# Fitting a minibinder to a DUF6980 protein

The surface this binder covers is mostly helical, with an acidic stretch running beside a hydrophobic patch and several aromatic side chains in the adjoining loops. It belongs to a DUF6980 domain-containing protein from Gammaproteobacteria, and the binder is a 93-residue miniprotein.

Target sequence: MNCSDFKKYWIEGDINDLDADLQEKVLDHFHSCEACSDAALAATLENRGVKVCDYPCVHMAQYAEFYCEQHPDAKDCHDAVIHYDEVFDEYSIPHGDGASQMTIKNCPWCGTKLPASKRDLWFSKLESLGFDDPWDQEIPKEFKSKLWRQHS

Starting binder: RDYSELFIQAASVLVNGGQFDRLPKYLRHYAADAERNGRDELRERLEAAAEAFARDGPSESAKDALRRVADAPPRFSPEFEEQIDRFRALLDQ

Here is the predicted structure of the unmutated complex.
Amino acid sequence: MNCSDFKKYWIEGDINDLDADLQEKVLDHFHSCEACSDAALAATLENRGVKVCDYPCVHMAQYAEFYCEQHPDAKDCHDAVIHYDEVFDEYSIPHGDGASQMTIKNCPWCGTKLPASKRDLWFSKLESLGFDDPWDQEIPKEFKSKLWRQHS
Amino acid sequence: RDYSELFIQAASVLVNGGQFDRLPKYLRHYAADAERNGRDELRERLEAAAEAFARDGPSESAKDALRRVADAPPRFSPEFEEQIDRFRALLDQ
Repeated sequence: MNCSDFKKYWIEGDINDLDADLQEKVLDHFHSCEACSDAALAATLENRGVKVCDYPCVHMAQYAEFYCEQHPDAKDCHDAVIHYDEVFDEYSIPHGDGASQMTIKNCPWCGTKLPASKRDLWFSKLESLGFDDPWDQEIPKEFKSKLWRQHS
Repeated sequence: RDYSELFIQAASVLVNGGQFDRLPKYLRHYAADAERNGRDELRERLEAAAEAFARDGPSESAKDALRRVADAPPRFSPEFEEQIDRFRALLDQ
């Protein structure tokens, strides 16, 4: 089975309409082809309203939009493997039972390059505006979200 | 790759089609995926379900093993919970 057939049957069609032998070929292709597996994951995320194209890769989309009914804050959830900080544009892996964060530069699943952290730039820009202790000062509201880095 | 969220779609296809003799092969594939991604509870339940179906076919004990797979974390979304509910309904007949 080629990738075009997989997309036709799994992503665009209904695999339940296929006979058992064709279903097996579709499932076997899913397990043997990483590009098709990524496409299936992307389709799943988009069906639940995630804009996968807003993320560096499908895996970052999966974890940046991670949901756990029992842990509304993803930092409290053992299953939330990746943390995304929109202020710093920074992806990290929690460690030490969530006490610290290890910033990553590439997706650990597909190798896609992730954005460089904007953390140092954030401090430097606030310092240039007169905020040398931003954690203890009333900083501009745009610096509490991604807005500070969308235009100067 | 972390495809743990997709196992329910594949399992539902096989159960809906009555393909219980093929089911252990794919449960083992998803167990290997769970192992590679540190999902130890899911891995264990998937392996147990694979063994139960390989040994006994669609017995009630094998279906109970699949119900325990359906209960395993993570819970990826409300849409995932709906898929799990439909999967359980397939097992109850």

The binder's first helix lies against target W10, I15, L27, F30 and L41. Its second helix meets the target's acidic D21, E24 and D28, while its loops and fifth helix reach target R48, Y63, F66 and Y67.

Each round makes a mutation in the working design, the best one so far, and is compared with it. All structures and outcomes here are computed predictions about the interface, with nothing measured.

## The second helix and the start of the fifth

What is the expected affinity change for Y30T, in the binder's second helix? A large decrease. The tyrosine rests against target F30 and H31, and with threonine the binder has no reliable predicted placement. A short, branched side chain probably cannot reach those rings.

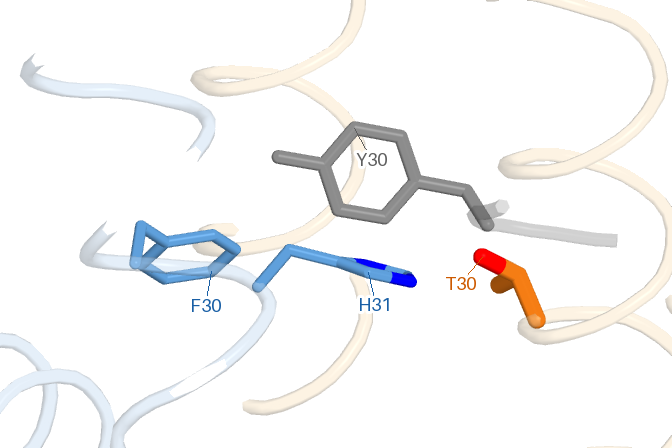
Y30T beside target F30 and H31, with the old side chain in gray, the new one in orange and target residues in blue. These views use one predicted model apiece and draw its polar contacts as dashes; only those that persist from model to model count as bonds in the text.

In what direction, if any, would R22A move predicted binding? Sharply downward. Binder R22, also in the second helix, forms salt bridges with target D21 and E24, hydrogen-bonds to the backbone of A20, and lies against A20 and E24. Alanine has neither the charge nor the reach for this, and the modelled complex becomes uncertain.

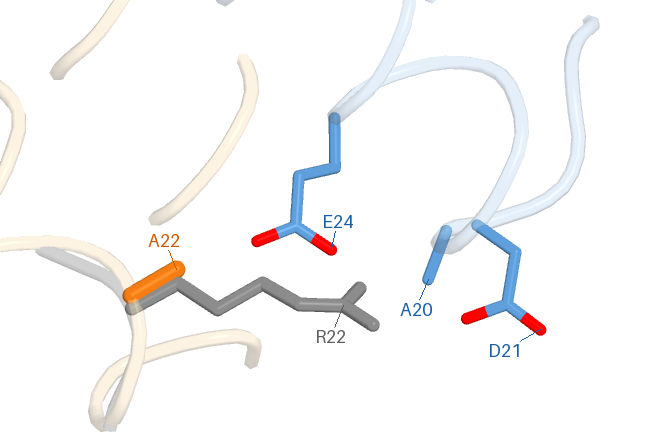
R22A laid onto the earlier design's pose, with target A20, D21 and E24.

Should P78R, in the fifth helix, be expected to gain binding? No, the prediction is about neutral. Proline sits against target Y67, whereas arginine only grazes it, which suggests that this contact contributes little. The working design keeps its proline.

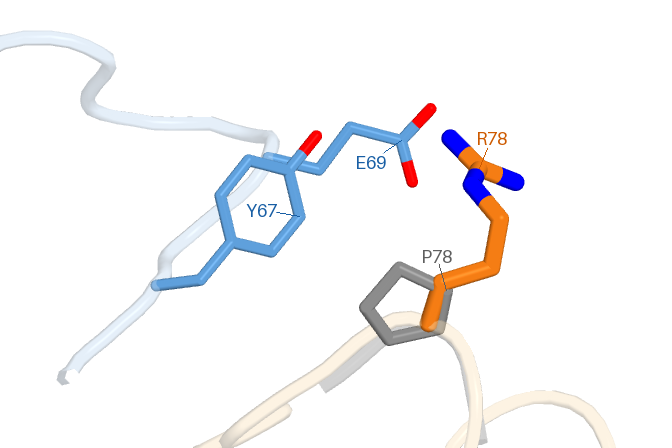
P78R with target Y67 and E69.

How is affinity expected to change with Y30F? It falls steeply. Phenylalanine keeps the ring that meets target F30 and H31, yet the binder can no longer be placed with confidence. The hydroxyl seems to matter, although the tyrosine's contacts with the target do not explain why.

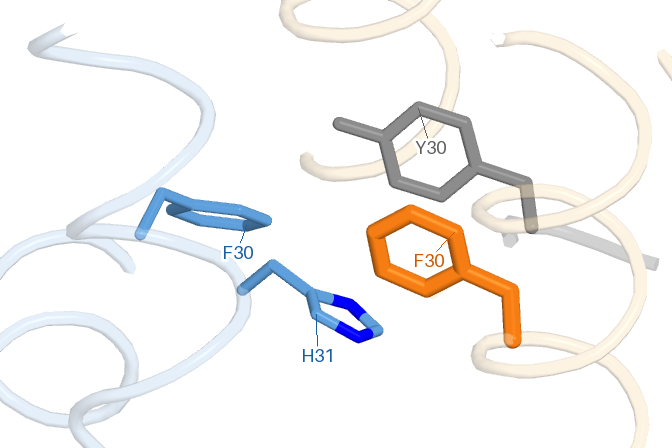
Binder Y30F with target F30 and H31.

Which way, if any, would R22Y move modelled binding? Far downward, with no dependable arrangement of the complex. Tyrosine is large and can donate a hydrogen bond, but it cannot form arginine's salt bridges to target D21 and E24. Bulk and polarity apparently do not suffice.

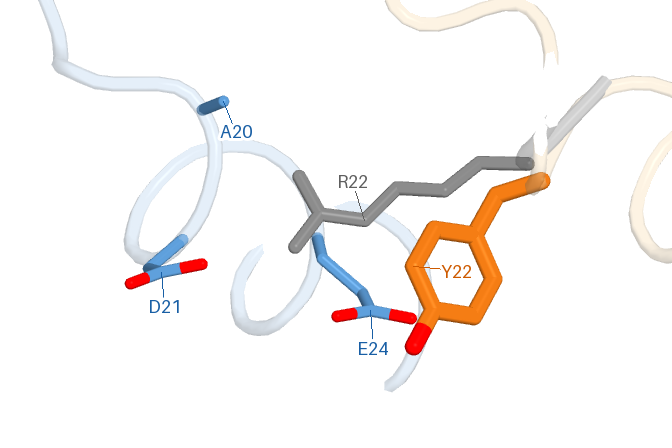
R22Y overlaid on the earlier design's pose, beside target A20, D21 and E24.

## The first two helices along the acidic stretch

Is L14K, in the first helix, a predicted gain-of-binding variant? No, it loses heavily. Leucine makes a hydrophobic contact with target L27, and the lysine variant finds no convincing fit. Even with target acids nearby, placing a charge against this nonpolar spot is probably costly.

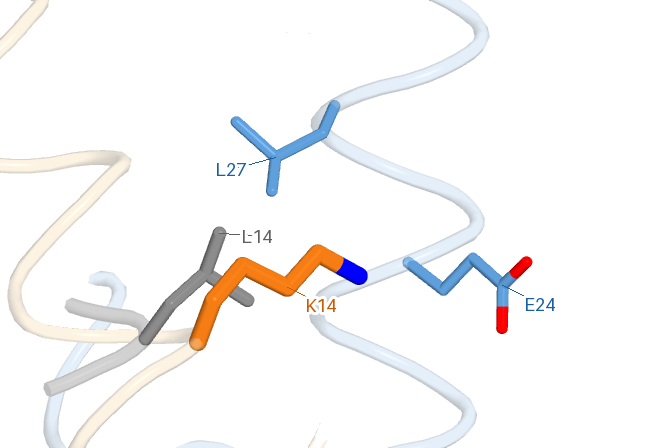
L14K with target E24 and L27.

What affinity change is expected from R22P? A large drop, with the binder's position left unresolved. Proline cannot supply arginine's salt bridges or its hydrogen bond to target A20. It may also disturb the helix, though helix-friendly alanine fares badly here too.

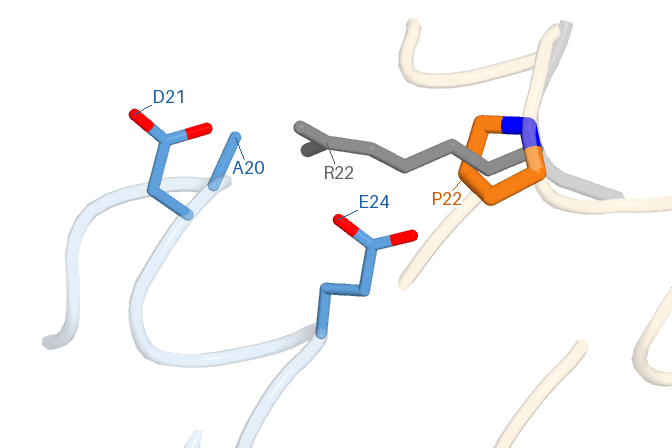
R22P laid onto the earlier design's pose, near target A20, D21 and E24.

Where would R22N take computed binding? Steeply down, again without a trustworthy model of the complex. Asparagine can hydrogen-bond, but it is short and neutral. The substitutions at this position together suggest that target D21 and E24 call for a long, positively charged partner.

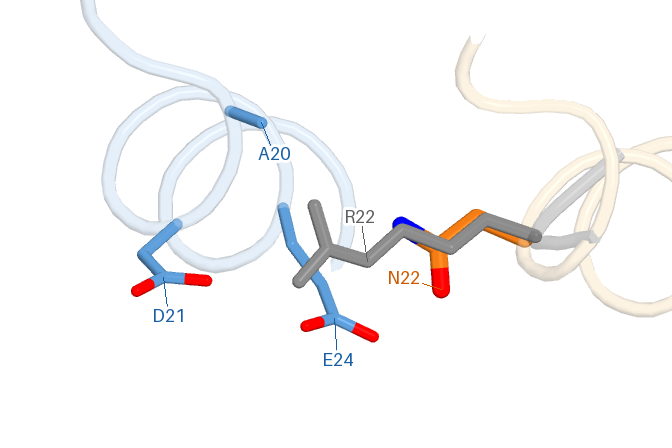
R22N superimposed on the earlier design's pose, with target A20, D21 and E24.

## Around the target's loops

Should R39Y, in the loop after the second helix, count as a predicted gain in binding? Yes, it gains, and it joins the working design. Arginine hydrogen-bonds to target Y63 and holds target D79 through a salt bridge and a bond to its backbone. Tyrosine keeps only the bond to Y63.

Elsewhere, binder R1, E5 and F76 gain packing against target W109, T44 and F66, respectively. Binder R1 loses its salt bridge to target D38, and binder D2 lets go of target Y63 and W109. The benefit may come from this wider repacking, since the mutated residue itself gains no contact.

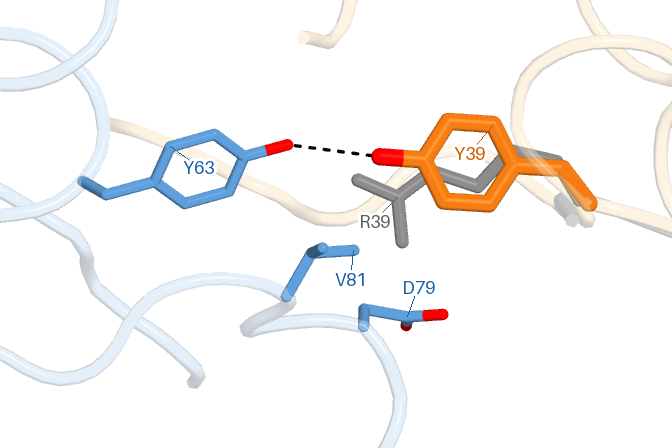
R39Y with target Y63, D79 and V81.

What does E81D, in the fifth helix, do to expected affinity? It lowers it. Glutamate sits near the like-charged target E69, and the shorter aspartate makes no lasting contact with the target. That might seem a relief, but packing is lost between binder R1, E5 and P74 and target W109, T44 and D79, respectively. These losses may outweigh the contacts gained by binder R1 with target C110 and binder D2 with target Y63.

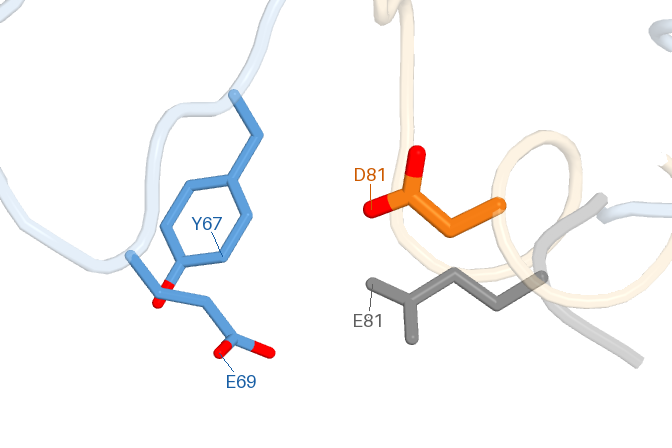
E81D with target Y67 and E69.

## Across the target's helical face

With R39Y in place, in what direction would R22Y move predicted binding? Far downward, as before. Arginine's pairing with target D21 and E24 is removed, and no credible docking emerges. The altered loop evidently does not compensate.

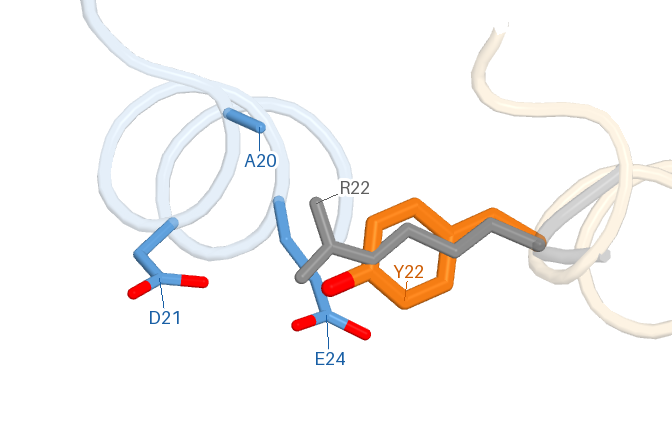
R22Y placed on the earlier design's pose, with target A20, D21 and E24.

Is S77T, in the loop before the fifth helix, expected to gain binding? No, it loses binding. Serine both hydrogen-bonds to target R48 and nestles against it, while threonine keeps only the bond. Its extra methyl group may prevent such a close approach.

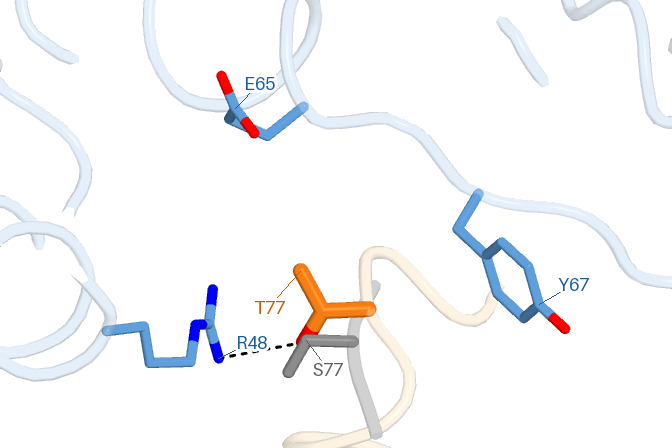
S77T with target R48, E65 and Y67.

What is the expected affinity change for L14K on the R39Y background? A large decrease once more. Replacing the leucine that touches target L27 leaves the binding mode in doubt, supporting the idea that this position needs a nonpolar side chain.

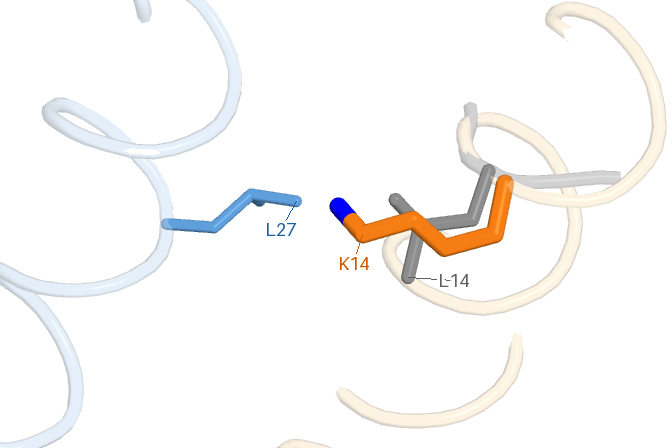
L14K laid onto the earlier design's pose, beside target L27.

Which way, if any, would V13A in the first helix shift modelled binding? Upward, and the working design now carries R39Y/V13A. Valine touches target I15 and Q23, while alanine touches only I15.

Binder Y3 gains packing with target F30, as does binder L6 with target W10, and binder Q9 trades its packing against W10 for a hydrogen bond. Hydrogen bonds from binder Q19 to target Q23 and from binder N37 to target W109 disappear. Alanine is smaller than valine and better suited to a helix, so it may let this helix settle more comfortably into the hydrophobic patch.

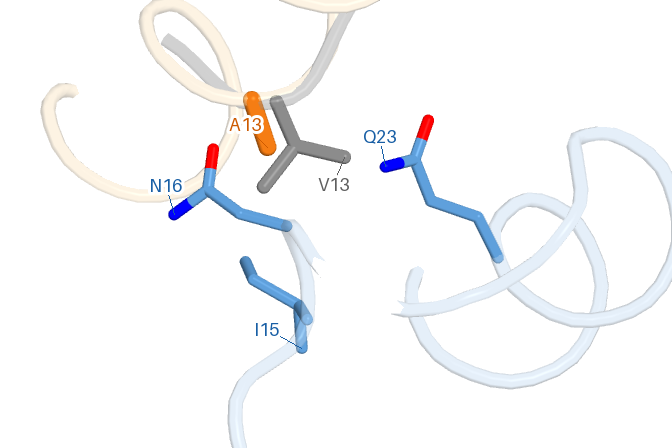
V13A with target I15, N16 and Q23.

Should Y26L, in the second helix, be considered a predicted gain? No, it is a large loss. Tyrosine lies against target L27 and H31 while hydrogen-bonding to D28 and the backbone of E24. Leucine holds no consistent contact, and the binder shifts: its Y3 leaves target F30 and L41, and its A10 leaves target L27. Tyrosine's combination of ring and hydroxyl probably helps fix the binder's orientation.

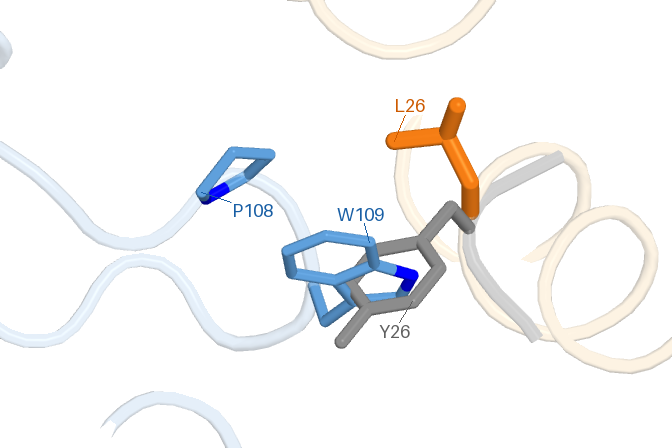
Y26L with the old binder laid onto the new pose, showing target P108 and W109.

How much is affinity expected to change with L6I, in the first helix? Hardly at all, and leucine stays. Both side chains contact target W10, F30, A40 and L41, though isoleucine misses S37. Binder Y3 moves its hydrogen bond from target D38 to S37, the backbone of binder R1 bonds to target Y63, and binder Y30 meets target F30. Binder Q9 loses its bonds to target W10 and T44, so gains and losses may roughly cancel.

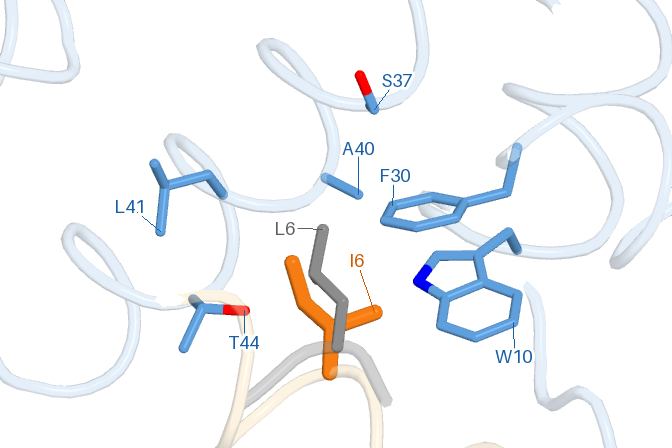
L6I with target W10, F30, S37, A40, L41 and T44.

## What this surface wants

The best design overall is R39Y/V13A. It is predicted to bind far better than the starting design, and its interface is modelled with confidence.

Final binder: RDYSELFIQAASALVNGGQFDRLPKYLRHYAADAERNGYDELRERLEAAAEAFARDGPSESAKDALRRVADAPPRFSPEFEEQIDRFRALLDQ

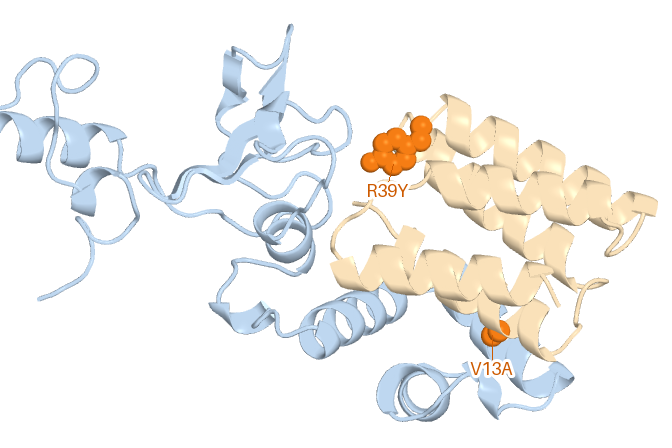
The whole final complex, with the target in pale blue, the binder in pale orange and the side chains that differ from the start as orange spheres.

Along the target's acidic stretch, the predictions favor arginine at binder position 22 and tyrosine at 26, with binder K25 adding salt bridges to target E24 and D28. They also favor tyrosine at binder position 30, although it makes no steady target contact in the final model.

Against the hydrophobic patch, they favor leucine at binder position 14, leucine or isoleucine at 6, and a small alanine at 13. In the binder's loops, they prefer a compact serine at 77 and tyrosine over arginine at 39. That tyrosine may act indirectly, since its bond to target Y63 is absent from the final model. Binder position 78 accepts proline or arginine, while 81 does better with glutamate than aspartate.

The changes to avoid most, by these predictions, are removing the positive charge at binder position 22, putting a charge at 14, and giving up the tyrosine at 26 or 30.